# Editing a nanobody against a DUF2057 protein

A single tryptophan, the only one in its chain, marks a helix of our target, a DUF2057 domain-containing protein from Pseudomonadota. The binder is a 116-residue nanobody with three variable loops, CDR1 to CDR3.

Target sequence: MLIQQEAQVRLLSISRWVIQCCIAAVVAGAAATGHAGTDPSGQVLVFDIVGGQRPRSADGPLLVLSATGQISVRPPRPGDARITVQLSPAESAALLDAVVTQYGAFDIDGAAIDDALSRAGDGRLRIADASTTSLTLTLDDRHHAVSVTALPQQARRHPEIVPLQRFFRLAGYLQARAAALTAHPHTSAAPD

Starting nanobody: QVQLVESGGGLVQPGGRLRLSCAASGFPFKYSAMQWYRQSPGTERELVAAIGALDGRTDYGDSVKGRFTISRDNAKTTVYLEMNSLKPEDTATYYCSAKAFTARYWGRGTQVTVSS

Co-folded model of the target and the binder:
């Protein structure tokens, strides 16, 4: 019954084992890293909002800051190219100051939010077509991830849950930064 | 582009002191862990000292603990290594290293020679 040592019994049928092993190997490879997607350029900050009816966005995460200081954001119109800007060291530091120091991102505990929502009786709240807001932060060999479904609705319902409110404000900040970059990309001054 | 430029090396007598500096540019220094490594001819590069970005925690190799002090100045984007009570076995090329996010960068090194 607690049979998750099924690795020892999956040698019972070669043909079934090979098919399941190929599928499991692909999934296990993706899951073994602990990251939802790839980390090809040392992503430092990944912020995303994906809806329940929206398939995985082909446009990538809403905002990504890489180790080189490159920031990329999802365009407002689906299918447009991502907007990519090279931040200066000072600009990268200012963004990270806001996320880490002003909003205390490393102190926003997703499990504590889940516990608080459960104690308030909303841990099983079903909201149709709810989006999921997620943040991944990787600095100084430290990895932090927070994910909350129906974040705006849950924040409105539970002003007493401090880490939830903090995550909601941080998400608002990052959405505003992404919107500003889509309106005024700064990769180079366009000639008149 | 990332640059790490070490300075302050030289020749010093046993029991003496030196202060190494590493001027950094091209990355968000405040959020990067910084380290000093050293290498003598015929040996592997070894960690001498490290300082964290977020909590400022320091760590030292056993052979230098109590004699060396790592520090950082975020306004000057510079990391320092204060070396006291120097011994002949401290003779090595000293390298500044930065862990910027998930990537590691190296300076070209500065020579420290401890000899009578």
């Amino acid at each position: 019954m607690l049979i998750q040592q099924e690795a020892q019994v999956r040698l019972l049928s070669i043909s079934r084992w090979v098919i399941q092993c190929c599928i499991a190997a692909v999934v296990a490879g993706a899951a073994a890293t602990g990251h939802a997607g790839t980390d090809p350029s040392g992503q430092v900050l990944v912020f995303d909002i994906v809806g329940g009816q929206r398939p995985r966005s082909a446009d990538g995460p809403l905002l990504v800051l890489s180790a080189t200081g490159q920031i990329s954001v999802r365009p407002p119109r689906p299918g447009d190219a991502r907007i990519t800007v090279q931040l200066s060291p000072a600009e990268s530091a200012a963004l990270l100051d806001a996320v880490v120091t002003q909003y205390g991102a490393f102190d926003i505990d997703g499990a504590a939010i889940d516990d608080a929502l459960s104690r308030a009786g909303d841990g099983r709240l079903r909201i149709a077509d709810a989006s999921t807001t997620s943040l991944t932060l990787t600095l100084d060999d430290r990895h932090h991830a927070v994910s909350v479904t129906a974040l705006p609705q849950q924040a409105r319902r539970h002003p007493e849950i401090v880490p939830l409110q903090r995550f909601f404000r941080l998400a608002g900040y990052l959405q505003a930064r992404a919107a500003a970059l889509t309106a005024h990309p700064h990769t180079s001054a366009a000639p008149d | 582009q990332v640059q790490l430029v070490e300075s302050g090396g030289g020749l010093v007598q046993p029991g003496g002191r030196l202060r190494l500096s590493c001027a950094a540019s091209g990355f968000p220094f405040k959020y990067s862990a910084m380290q000093w490594y050293r290498q003598s001819p015929g040996t592997e590069r070894e960690l001498v000292a490290a300082i964290g970005a977020l909590d400022g925690r320091t760590d030292y190799g056993d052979s230098v603990k109590g004699r060396f002090t790592i520090s950082r100045d975020n306004a000057k984007t510079t990391v320092y290594l204060e070396m006291n009570s120097l011994k002949p076995e401290d003779t090595a090329t000293y390298y500044c290293s930065a862990k910027a996010f998930t990537a590691r960068y190296w300076g070209r090194g500065t020579q420290v020679t401890v000899s009578s």

Every structure and effect here is computed from a model of the interface, and none is measured. Residues are numbered sequentially along each chain, without an antibody numbering scheme. Each mutant is built on the current lead, the best design so far, and compared with it. The starting nanobody has no reliably predicted placement on the target, so its contacts are unknown.

## Phe101 to Leu

What is expected when the binder's Phe101, in CDR3, becomes the smaller, nonaromatic Leu? Binding is likely comparable, and the starting design stays the lead. The model still cannot place the nanobody with confidence.

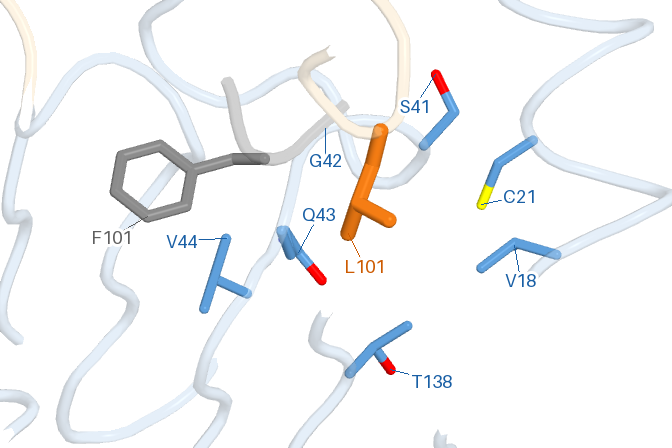
Phe101 to Leu near target Cys21, Val44 and Thr138, with the old side chain gray, the new one orange and target residues blue. Only one of the repeated predictions is pictured each time, with dashes for its possible hydrogen bonds; the description keeps to bonds found in a majority of the models.

## Lys30 to Asn

What does removing a positive charge from CDR1, by changing Lys30 to Asn, do to binding? It impairs predicted binding. Neither design has dependable contacts to explain why.

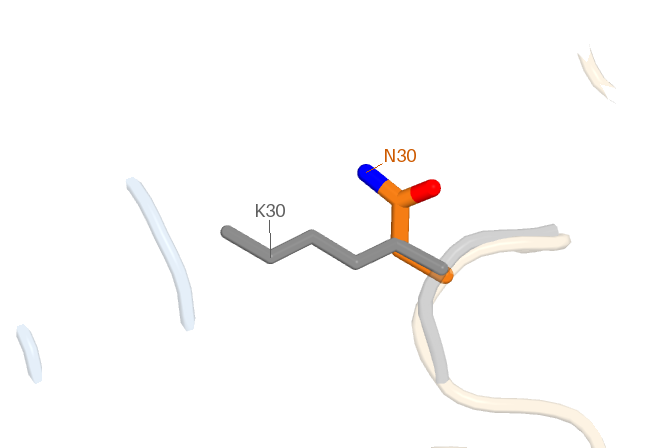
Lys30 to Asn, with no target residue near enough to draw.

## Tyr31 to Leu, Ala100 to Pro and Phe101 to Leu

Does the binder gain or lose affinity with Leu for Tyr31 in CDR1, plus Pro for Ala100 and Leu for Phe101 in CDR3? It is predicted to lose affinity. Placement remains uncertain, and no single edit can be blamed.

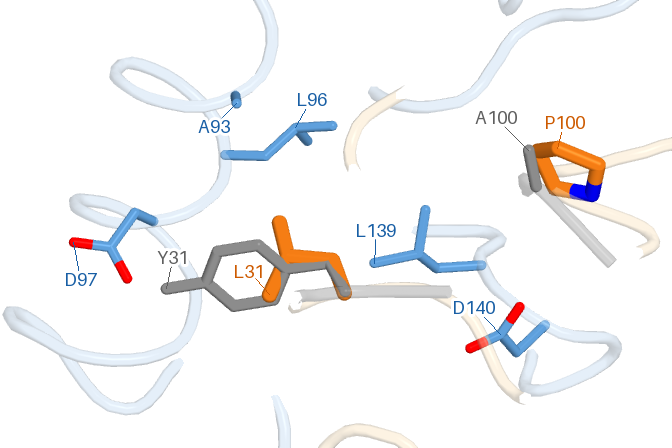
Tyr31 to Leu and Ala100 to Pro, with target Leu96, Asp97 and Leu139.

## Tyr31 to Gly

Would a mutant with Gly in place of Tyr31 be preferred? No, the current lead is expected to bind better. Gly removes the side chain and loosens the backbone, but without a settled placement we cannot tell which matters.

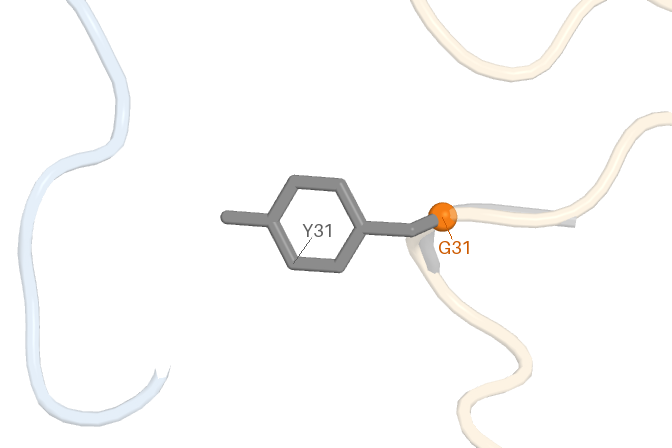
Tyr31 to Gly, with no target residue within drawing range.

## Phe27 to Gln

How does the binder compare once Phe27 in CDR1 becomes polar Gln? It binds worse in the prediction, and its position is still unresolved. This Phe often supports the CDR1 loop in nanobodies, which may explain the loss.

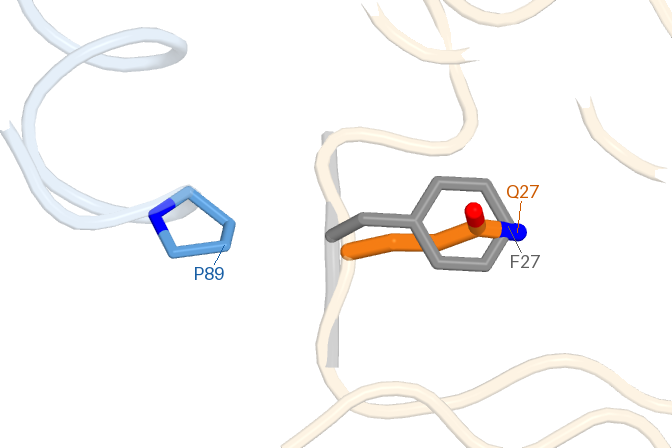
Phe27 to Gln beside target Pro89.

## Phe101 to Val

What is expected from changing the binder's Phe101 to Val? Binding is likely much improved, and this mutant becomes the lead.

The nanobody now has a credible placement. Val101 nestles against target Gly42, Val44 and Thr138, and forms a backbone-to-backbone hydrogen bond with target Ser41. Since Leu brought no gain, the spot probably suits a short, branched side chain better than a longer hydrophobic one.

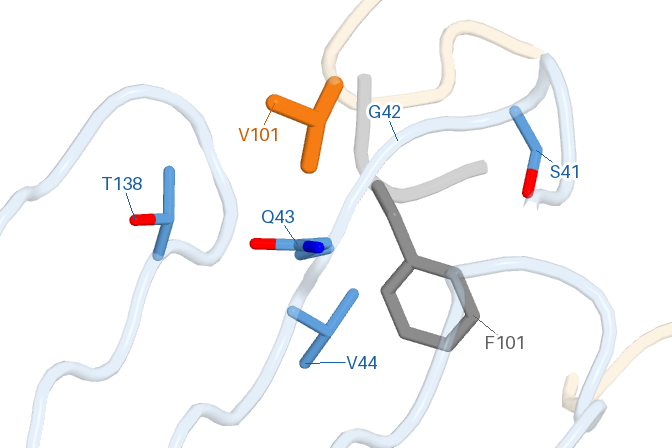
Phe101 to Val among target Ser41, Gly42, Val44 and Thr138.

## Ala33 to Glu, Gly52 to Phe and Ala100 to Leu

The binder's Ala33 in CDR1 and Gly52 in CDR2 only graze target Asp140, while its Ala100 rests on target Ser41. What does changing them to Glu, Phe and Leu, respectively, do? It enhances predicted binding, and all three edits are carried forward.

The nanobody docks differently. Phe52 lies against target Asp140 and Asp141, and Leu100 against target Val44 and Ala67. Glu33 sits near the like charge of Asp140. Added packing may outweigh that repulsion, though the contributions cannot be separated.

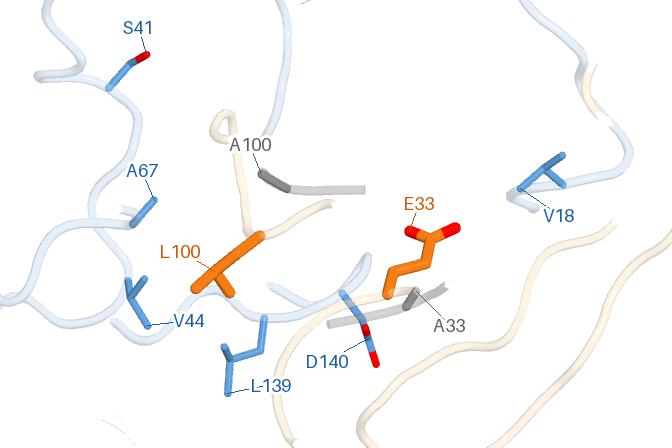
Ala100 to Leu and Ala33 to Glu, with target Val44, Ala67 and Asp140.

## Tyr31 to Val, Leu54 to Asp and Tyr105 to Thr

The binder's Tyr31 packs against target Ala93, Leu96, Asp97, Val100 and Leu139, and hydrogen-bonds to the side chain and backbone of Asp97. Its Leu54, in CDR2, contacts target Phe106, Leu139, Asp140 and Arg142, with a backbone hydrogen bond to Asp140. Its Tyr105, in CDR3, brushes target Thr68. Is affinity gained or lost when they become Val, Asp and Thr?

Predicted affinity falls sharply, and the model can no longer place the binder. Losing the Tyr ring and bringing an acid toward target Asp140 are both plausible causes.

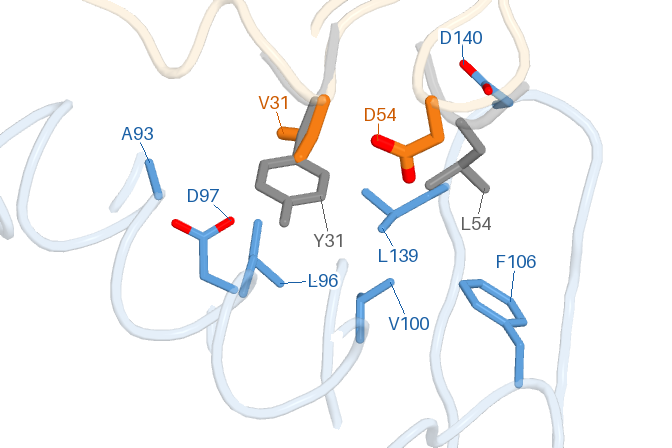
Tyr31 to Val and Leu54 to Asp, with target Asp97, Phe106, Leu139 and Asp140.

## Glu33 to Ala, Leu100 to Ala and Val101 to Pro

The binder's Glu33 is near target Asp140, its Leu100 covers target Val44 and Ala67, and its Val101 meets target Gly42, Val44 and Thr138. Would a mutant with Ala33, Ala100 and Pro101 be preferred? No, the current lead is predicted to bind far better.

In a different docking arrangement, Ala33 hardly reaches Asp140, Ala100 has no lasting contact, and Pro101 meets target Val44, Leu96 and Leu139. Disrupted CDR3 packing may cost more than any relief of repulsion returns.

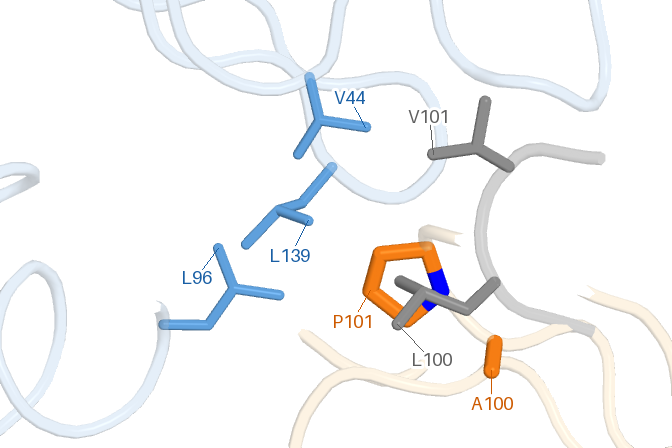
Val101 to Pro and Leu100 to Ala, with target Val44, Leu96 and Leu139.

## Gly26 to Pro, Ala53 to Tyr and Tyr105 to Phe

The binder's Gly26, in CDR1, skims target Pro89, and its Tyr105 skims target Thr68. Its Ala53, in CDR2, makes a backbone hydrogen bond to target Asp140. How does it compare with Pro26, Tyr53 and Phe105 instead?

It is modelled to bind far worse, with no trustworthy placement. Tyr53 might crowd a close backbone contact, or Pro26 might distort CDR1, but neither is tested alone.

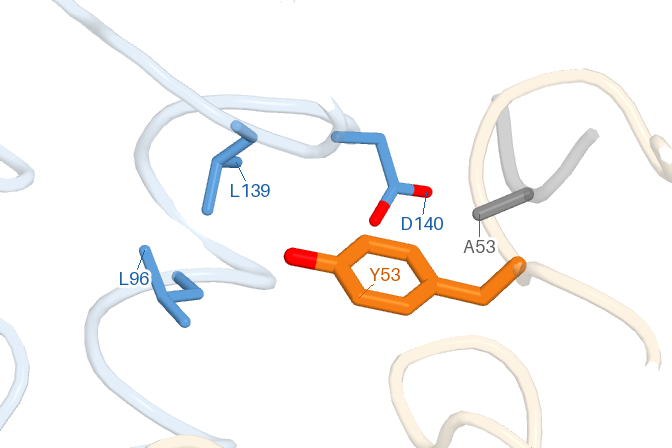
Ala53 to Tyr near target Leu96, Leu139 and Asp140.

## Lys30 to Ile

The binder's Lys30 forms a salt bridge with target Asp97. What is expected if it becomes Ile? Binding is likely severely impaired.

Ile30 finds no steady partner, the nanobody shifts, and its Tyr31 loses a hydrogen bond to Asp97. The positive charge probably helps anchor CDR1, which also fits the earlier loss with Asn.

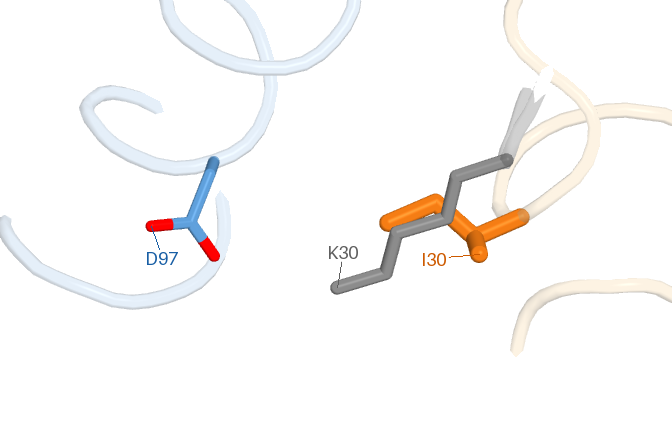
Lys30 to Ile near target Asp97.

## Phe27 to Ile

The binder's Phe27 makes only slight contact with target Pro89. What does Ile do here? It leaves predicted binding about unchanged, so the lead keeps Phe.

The nanobody shifts, and Ile27 touches Pro89 just as lightly. Given the earlier loss with Gln, hydrophobic character may matter more here than the ring.

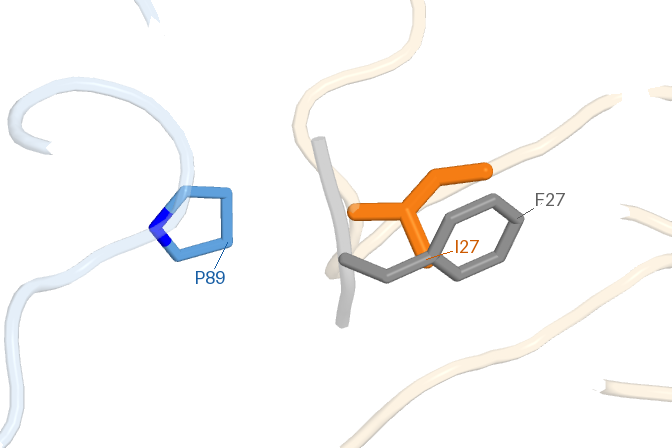
Phe27 to Ile beside target Pro89.

## Phe52 to Arg

The binder's Phe52 lies against target Asp140 and Asp141. Does Arg gain or lose affinity? It loses affinity in the model.

Arg52 packs against Asp140 and hydrogen-bonds to its backbone, but forms no salt bridge. The binder shifts, its Arg57 loses a salt bridge with Asp141, and its Glu33 comes close to that same acid. These knock-on changes probably outweigh the new bond.

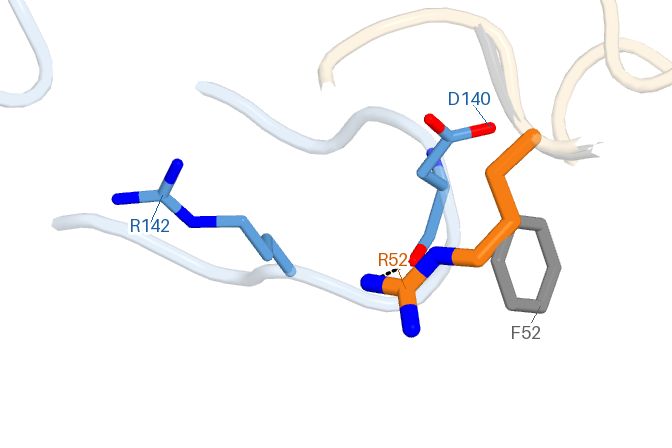
Phe52 to Arg with target Asp140 and Arg142.

## Ser32 to Phe

The binder's Ser32, in CDR1, has no consistent target contact. Would a Phe32 mutant be preferred? Yes, it is predicted to bind better and becomes the lead.

Phe32 only brushes target Ala67, so the benefit may be indirect, through better seating of the loops. The binder's Pro28 gains packing against target Ala93 and its Leu100 against target Leu139, while its Thr102 leaves target Gly42.

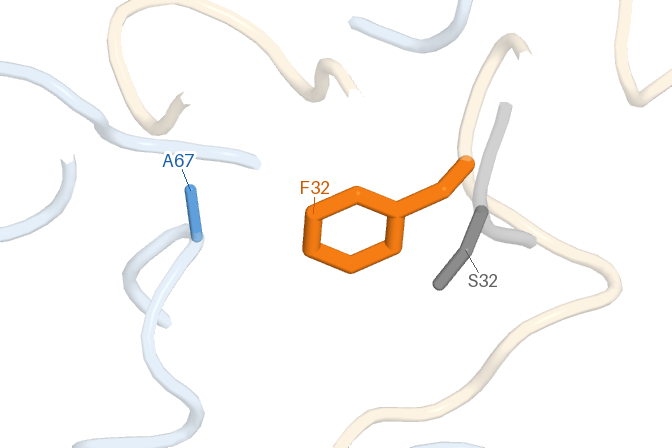
Ser32 to Phe near target Ala67.

## Arg104 to Tyr

The binder's Arg104, in CDR3, just reaches target Gln20. How does it compare with Tyr there? It is expected to bind comparably, and the lead keeps Arg.

Tyr104 packs against target Ala24 and Val27, while the binder's Tyr37 and Trp106 gain contacts with target Ala24 and Ala28, respectively. The contacts do not explain why this brings no gain.

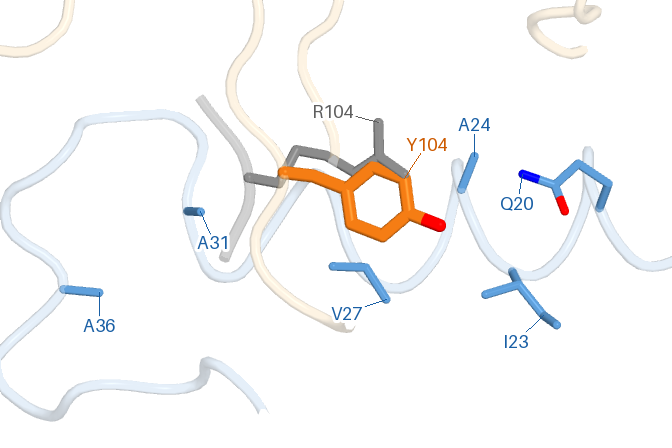
Arg104 to Tyr with target Gln20, Ala24 and Val27.

## Tyr31 to Asn

The binder's Tyr31 still lies among target Ala93, Leu96, Val100 and Leu139, packing against and hydrogen-bonding to Asp97. What is expected from Asn? Binding is likely greatly impaired, and the placement becomes unreliable.

Asn can form hydrogen bonds but probably cannot fill this largely hydrophobic space. The mutants carrying Gly, Leu or Val here also fare worse, though the latter two include other edits.

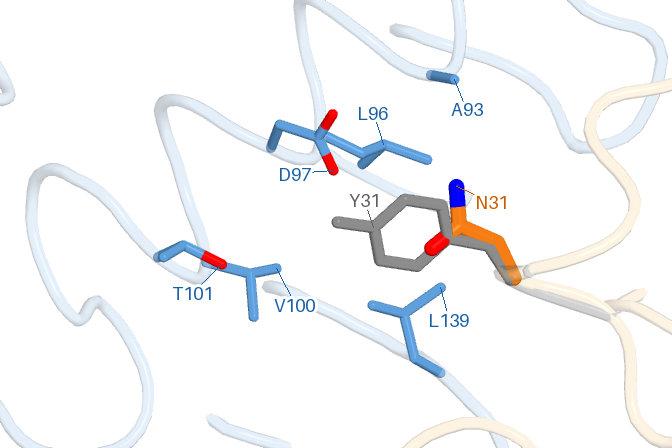
Tyr31 to Asn among target Ala93, Leu96, Asp97, Val100 and Leu139.

## What this target wants from a binder

The best design carries Phe32, Glu33, Phe52, Leu100 and Val101. It has a confidently modelled interface and is predicted to bind far better than the start.

Final nanobody: QVQLVESGGGLVQPGGRLRLSCAASGFPFKYFEMQWYRQSPGTERELVAAIFALDGRTDYGDSVKGRFTISRDNAKTTVYLEMNSLKPEDTATYYCSAKLVTARYWGRGTQVTVSS

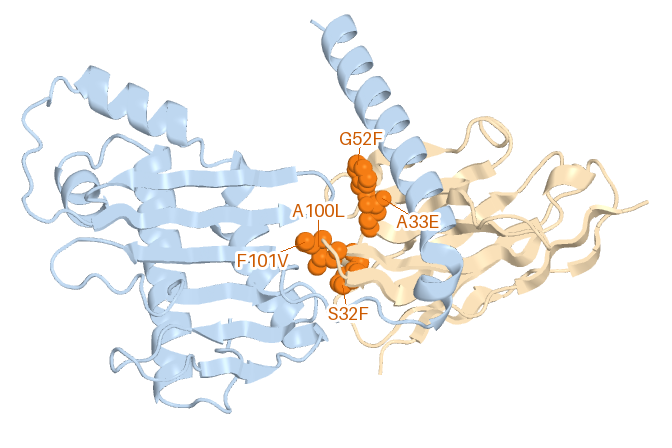
The whole final complex, with the target pale blue, the binder pale orange and the changed side chains as orange spheres.

In CDR1, the predictions favor positive Lys30 and aromatic Tyr31, both engaging the target helix at Asp97, with bulky Phe32 beside them. In CDR3, they favor compact Val101 and, less certainly, Leu100, both against target Val44.

In CDR2, they favor Phe52 over Arg. Binder Ala53 and Leu54 hydrogen-bond to target Asp140 through their backbones, and binder Arg57 pairs with target Asp141. Binder Glu33 forms a salt bridge with target Arg16 despite lying near Asp140, and framework Leu47 packs against the target's lone tryptophan, Trp17. None of these supporting residues is tested alone.

The predictions argue against neutralizing binder position 30, shrinking 31, making 27 polar, or using longer hydrophobic side chains at 101. Combined edits also suggest caution with bulk at 53, an acid at 54 and Pro at 100 or 101.